The target is a SAP domain-containing protein from Chloroflexota, and the sequence used here may be a single domain of it. Its binding site is formed by helices together with the two ends of the chain.

Target sequence: MDFEEFLQHFRSDDLSYALKSLELPTTGNKPDRVSRLVDLEKNGTEVKQILRAFRVDDVKRAAKSVGLI

The binder is a helical miniprotein of 78 residues.

Starting sequence: MNELSREEKLFQLLEKFEKLAEQLKEYLKEHGIDDETIEEIVEEFMDFAEKQFEEIGVDPEVKKILLAFLWLMILSDD

Predicted starting complex, target first:
Amino acid sequence: MDFEEFLQHFRSDDLSYALKSLELPTTGNKPDRVSRLVDLEKNGTEVKQILRAFRVDDVKRAAKSVGLI
Amino acid sequence: MNELSREEKLFQLLEKFEKLAEQLKEYLKEHGIDDETIEEIVEEFMDFAEKQFEEIGVDPEVKKILLAFLWLMILSDD
């Protein structure tokens, strides 16, 4: 499992919230939102700084969904 | 019954670290620890967690996500 696969376990609204917090476009569907966050990671933004843009409860929900917790 | 899979070891370890992270967050909040001391304490916790994940052979990509999750649990504002 990589970061992109992990992001697929968030709801599209959760991704929108994070993008808004990062001052990035929220437009498009879920794949578009995931792609923007993945591009941040590929461009050198640390995973913890990207996940900081989410609510902790949303991250916890995604982690449970993927089976990490 | 000593042959825990890597996944079973990871779940046990992560459950312990999740609990410790919550306790650490409450301690730091309760005692009003200054930002510089918080940074040092959290760094030591994160280094210890990373070492434990590495010891059991956690995939590097998974390790990054788990460490980010634990970091967020300690430092998130409610």

The site combines nonpolar target residues, including Phe6, Val47, Val56, Leu68 and Ile69, with the basic Lys48, Arg52 and Lys60. The binder meets it mainly through helix 3. All structures and outcomes here are computed; none comes from an experiment. Edits always refer to the binder, and each design is compared with the working design, the best so far.

## Design 1

Lys64Val + Ser76Trp replaces a lysine paired with target Glu41 and a loop serine resting on target Val56. The result is computed to be strongly unfavorable. No reliable binding mode emerges. A lost salt bridge or an oversized tryptophan could be responsible.

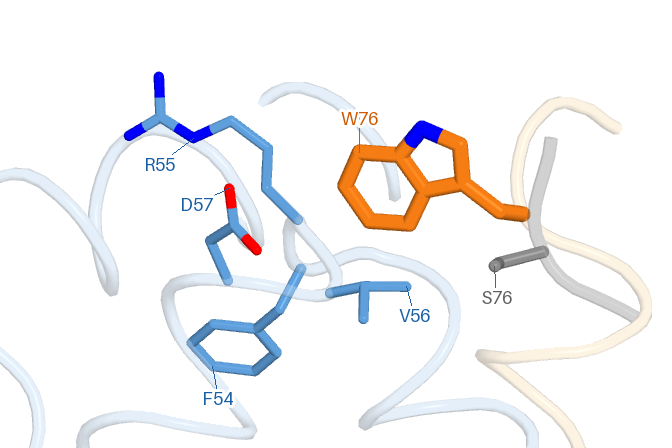
Ser76Trp is shown near target Arg55, Val56 and Asp57, with the old side chain gray, the new one orange and target residues blue. Each close-up shows one of several predicted models, with close polar atoms joined by dashes; the text counts only contacts that most of the models share.

## Design 2

Leu14Met changes a helix 1 residue that lies against target Ile69. The calculation strongly favors it, and it becomes the working design. Methionine keeps that contact, while binder Phe11 gains target Ile69 and binder Val62 gains target Leu68. The flexible, unbranched side chain probably lets this nonpolar patch fit together better.

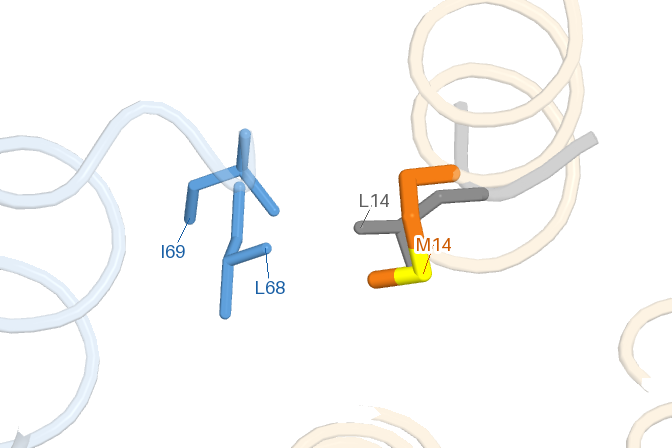
Leu14Met is shown with target Leu68 and Ile69.

## Design 3

In Glu22Asp + Ile65Leu + Phe69Gly + Ser76Phe, Glu22 starts out grazing target Lys60. Ile65 contacts target Phe6, Phe69 covers target Val59, Lys60 and Ile69, and Ser76 meets target Val56. The combination is predicted to be highly deleterious, and the binder cannot be placed with confidence. Removing the phenylalanine ring is a plausible cause, since glycine leaves a cavity and weakens helices, but no edit is tested alone.

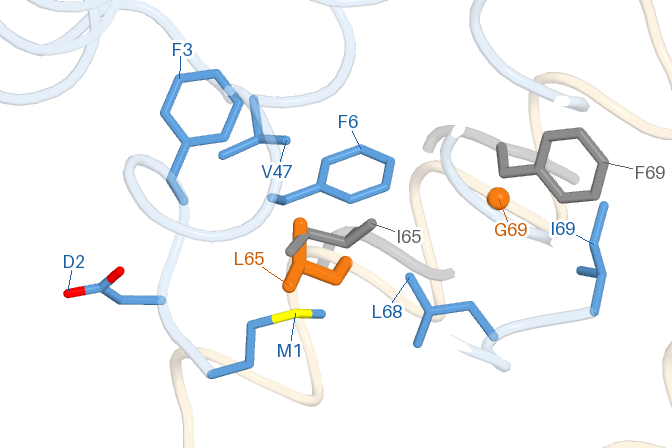
Ile65Leu + Phe69Gly is shown with target residues including Phe3, Phe6, Leu68 and Ile69.

## Design 4

Glu61Ser + Leu66Ala alters a glutamate that touches target Asp2 and sits near target Glu41, and a leucine that contacts target Leu68. The pair is computed to be favorable and is carried forward.

Ser61 stays against target Asp2 and hydrogen bonds to the backbone of target Met1. Ala66 only brushes target Leu68, which binder Leu10 and Met14 now reach as binder Val62 withdraws. Relief of charge repulsion and closer packing by helix 1 may both contribute.

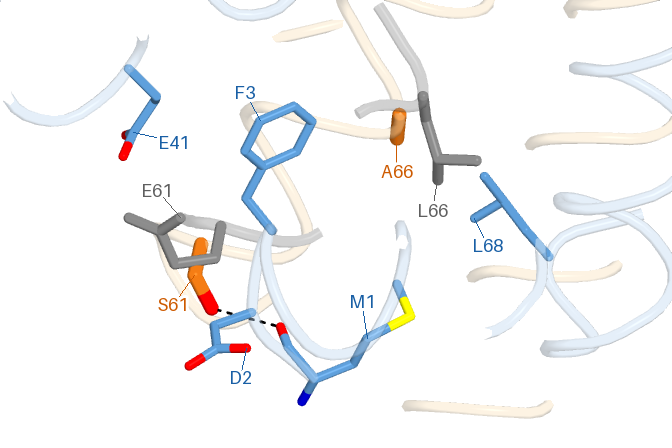
Glu61Ser + Leu66Ala is shown with target Met1, Asp2, Glu41 and Leu68.

## Design 5

Phe11Lys replaces a ring lying on target Leu68 and Ile69. The edit is predicted to be neutral and is not retained. Lysine keeps only the Ile69 contact, and its hydrocarbon stem apparently supplies enough packing.

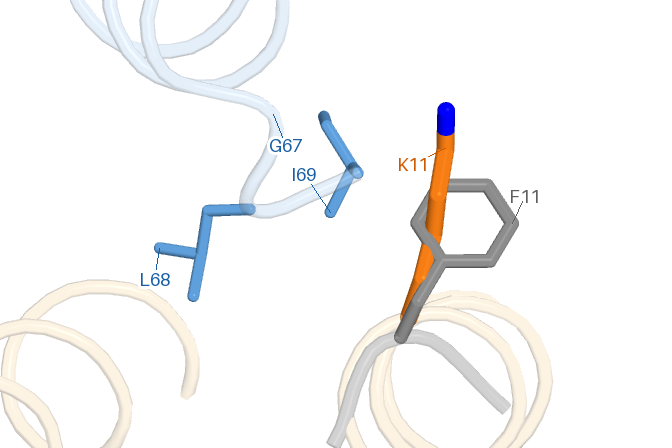
Phe11Lys is shown beside target Gly67, Leu68 and Ile69.

## Design 6

Lys64Phe + Ala66Ile + Trp71Gln + Leu72Glu reworks helix 3. Beforehand, these positions respectively pair with target Glu41, graze target Leu68, contact target Lys48 and Arg52, and cover target Arg52, Val56 and Val59. The calculation strongly disfavors the set and finds no dependable complex. A charge beside the target's valines may be costly, although the other edits could matter as much.

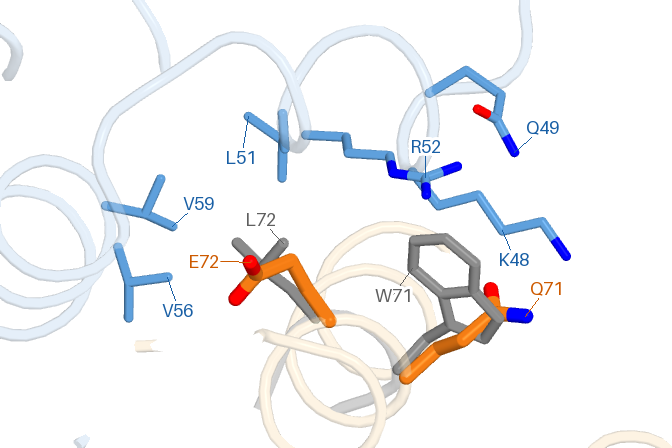
Trp71Gln + Leu72Glu is overlaid on the working design's pose, with target Lys48, Arg52, Val56 and Val59.

## Design 7

Asp59Ser + Met73Ile changes a loop residue at the fringe of target Met1 and a methionine against target Lys60. The predicted effect is neutral, so the working design stands. Ser59 remains peripheral, and Ile73 hardly reaches the lysine. Binder Glu22 gains a salt bridge to target Lys60 while binder Lys64 loses its own, so the changes may cancel.

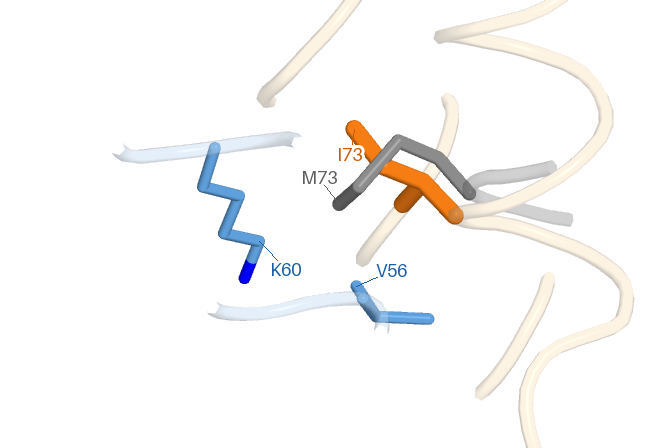
Met73Ile is shown with target Val56 and Lys60.

## Design 8

Met14Trp + Leu72Arg replaces the methionine on target Leu68 and Ile69 and the leucine on target Arg52, Val56 and Val59. This design is computed to be highly unfavorable, with no trustworthy docked structure. Tryptophan may crowd the nonpolar patch, and arginine may be repelled by target Arg52.

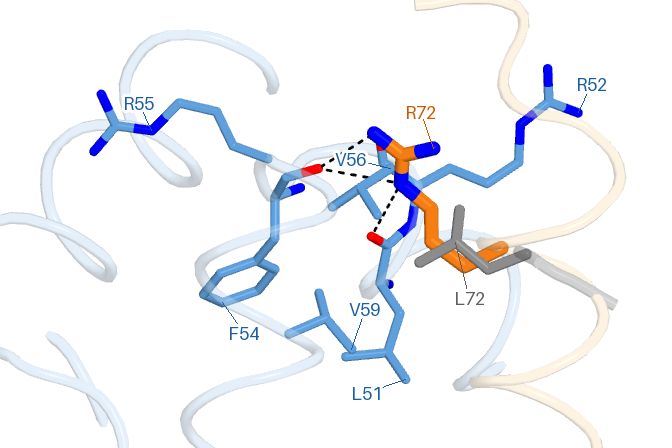
Leu72Arg is shown with target Leu51, Arg52, Val56 and Val59.

## Design 9

Glu18Asp + Asp78Pro shortens a side chain touching target Ile69 and changes the last residue, which has no lasting target contact. The pair is disfavored by the calculation. Neither new residue engages the target steadily, although binder Met73 gains target Val56. Aspartate may be too short, and it is also a poorer helix former.

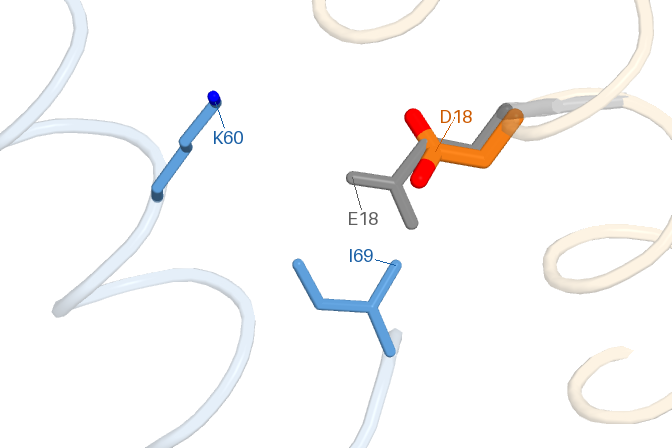
Glu18Asp is shown with target Lys60 and Ile69.

## Design 10

Phe11Ala + Ser61Ala + Lys64Val + Ala66Val involves the ring on target Leu68 and Ile69, the serine bonded to target Met1, the lysine paired with target Glu41 and the alanine skimming target Leu68. Together the edits are predicted to be deleterious.

Val64 meets target Val47 and Val66 meets target Leu68, but the hydrogen bond and salt bridge disappear. Ala11 loses contact, binder Leu10 leaves target Leu68, and binder Met14 leaves target Ile69. A loosened helix 1 may outweigh the new packing.

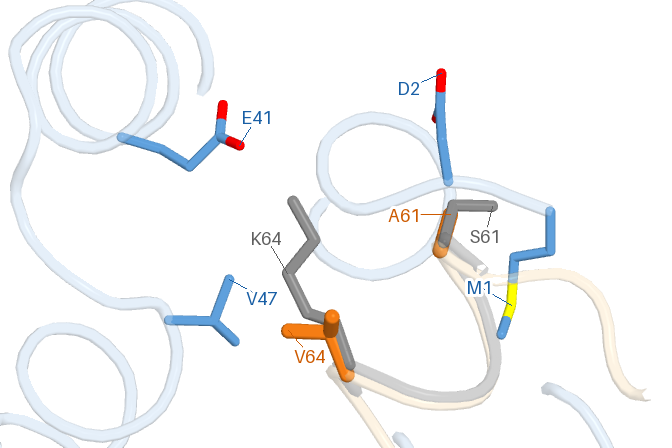
Ser61Ala + Lys64Val is shown with target Met1, Asp2, Glu41 and Val47.

## Design 11

Ala68Thr enlarges a residue lying against target Val47 and Lys48. The calculation strongly disfavors this single edit. Threonine contacts target Lys48 and Leu51 instead. Binder Glu18 gains a salt bridge to target Lys60, but binder Lys64, Phe69 and Met73 all lose contacts. The branched side chain probably lacks room and nudges helix 3 out of place.

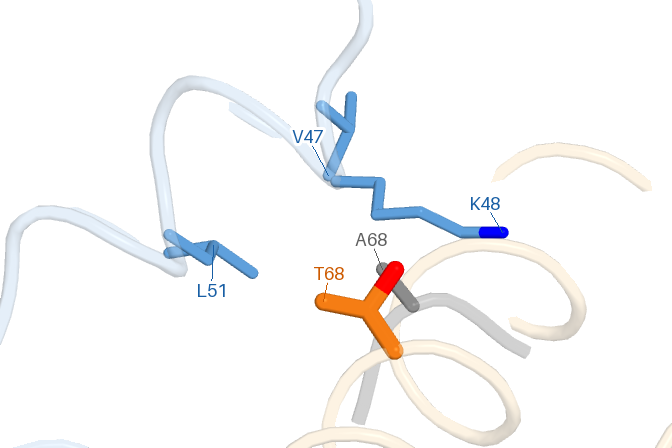
Ala68Thr is shown with target Val47, Lys48 and Leu51.

## Design 12

Phe11Gln + Ala68Leu changes the ring on target Leu68 and Ile69 and the alanine facing target Val47 and Lys48. The outcome is computed to be very unfavorable. Gln11 retains target Ile69, and the new leucine adds target Leu51, but binder Ser61, Val62 and Lys64 lose contacts with target Asp2, Met1 and Glu41. Since position 11 tolerates lysine, crowding at position 68 is the likelier cause.

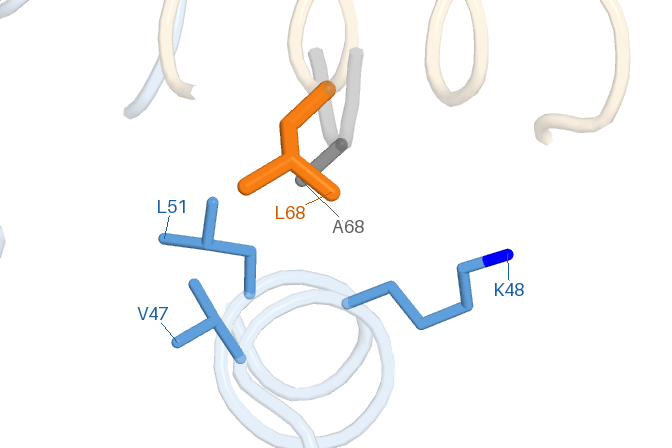
Ala68Leu is shown with target Val47, Lys48 and Leu51.

## Design 13

Asp59Glu + Ala66Glu alters residues in marginal contact with target Met1 and Leu68, respectively. The pair is predicted to be strongly deleterious. Glu59 stays peripheral, whereas Glu66 presses on target Leu68, and binder Leu10 and Met14 lose that contact. The Lys64 salt bridge also goes. A carboxylate is probably ill suited to this nonpolar cluster.

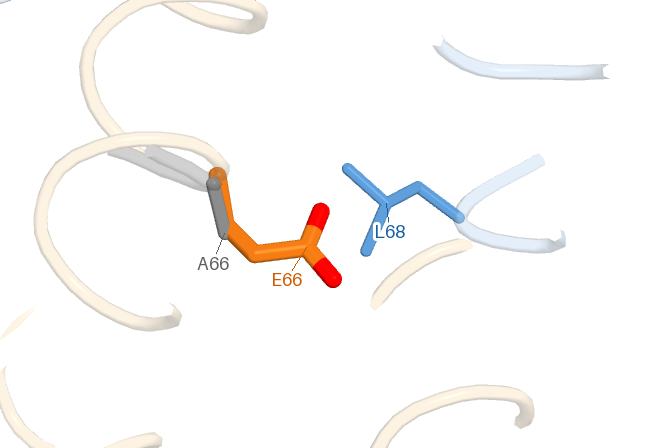
Ala66Glu is shown with target Leu68.

## Design 14

In Phe11Lys + Glu15Asn + Ala68Gly + Leu72Gln, Phe11 initially covers target Leu68 and Ile69, and Glu15 has no stable target partner. Ala68 faces target Val47 and Lys48, and Leu72 lies on target Arg52, Val56 and Val59. The calculation favors the combination, making it the working design.

Gln72 hydrogen bonds to the side chain of target Arg52 and to the backbone of target Arg52 and Phe54. Gly68 grazes target Lys48 and Leu51, Lys11 holds target Ile69, and Asn15 just reaches it. Binder Leu75 forms a backbone hydrogen bond to target Arg52, and binder Glu18 and Glu22 pair with target Lys60. The Ser61 hydrogen bond and Lys64 salt bridge are lost. Glycine may let the helix approach while glutamine anchors it, but their contributions cannot be separated.

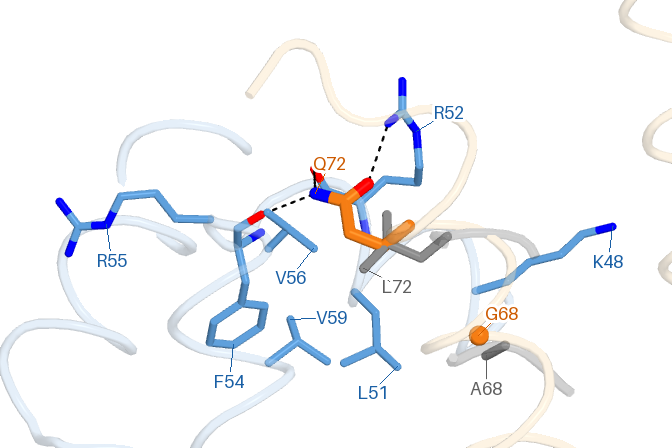
Ala68Gly + Leu72Gln is shown with target Lys48, Leu51, Arg52, Phe54 and Val56.

## Design 15

Glu18Trp + Lys64Trp + Phe69Tyr + Leu75Ser replaces the glutamate paired with target Lys60, the lysine now on target Val47, the ring on target Val59, Lys60 and Ile69, and the leucine bonded to target Arg52. The set is computed to be strongly unfavorable.

Tyr69 keeps the same neighbors, but Trp18 and Ser75 make no steady contact. Trp64 spreads over target Asp2, Phe3, Phe6 and Val47. The binder shifts, gaining salt bridges to target Lys48 while binder Lys11 and Met14 leave target Ile69. The new contacts apparently fail to compensate for the old.

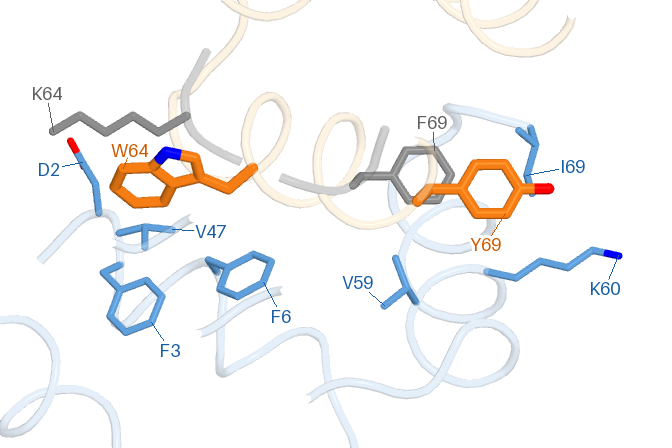
Lys64Trp + Phe69Tyr is shown with target Phe3, Phe6, Val47, Val59, Lys60 and Ile69.

## Design 16

Leu4Glu + Trp71Arg changes a leucine without steady target contact and a tryptophan lying on target Lys48 and Arg52. The pair is predicted to be beneficial and is kept. Glu4 does not engage the target either, while Arg71 rests on target Lys48 and brings its positive charge near target Arg52. The contacts do not explain the gain.

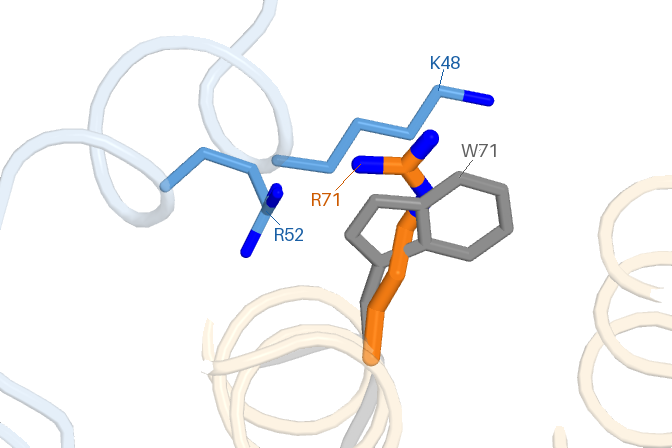
Trp71Arg is shown with target Lys48 and Arg52.

## The resulting binder

Design 16 is the best overall. It is strongly favored over the start, and its interface is predicted with confidence. It carries Leu4Glu + Phe11Lys + Leu14Met + Glu15Asn + Glu61Ser + Leu66Ala + Ala68Gly + Trp71Arg + Leu72Gln.

Final sequence: MNEESREEKLKQLMNKFEKLAEQLKEYLKEHGIDDETIEEIVEEFMDFAEKQFEEIGVDPSVKKIALGFLRQMILSDD

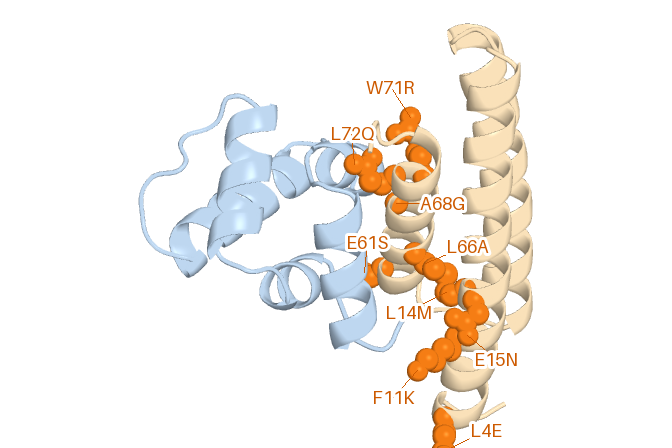
The final complex is shown with the target pale blue, the binder pale orange and side chains that differ from the start as orange spheres.

The predictions favor nonpolar packing around target Leu68 and Ile69, supplied by binder Leu10, Met14 and a small residue at 66. Binder position 11 accepts phenylalanine or lysine. Binder Ile65 covers target Phe3 and Phe6, and binder Phe69 covers target Val59, Lys60 and Ile69. The clearest single-edit lessons are methionine at 14 and alanine over threonine at 68, where glycine also appears to fit.

The preferred polar features come from combined edits and are less certain. They are binder Ser61 near the target's acidic residues, binder Glu18 reaching target Lys60, and binder Gln72 bonding to target Arg52 and Phe54. The calculations argue against anything larger than alanine at binder position 68 and, more tentatively, against charge at 66 or 72, large aromatics at 14, 64 or 76, and removal of the ring at 69.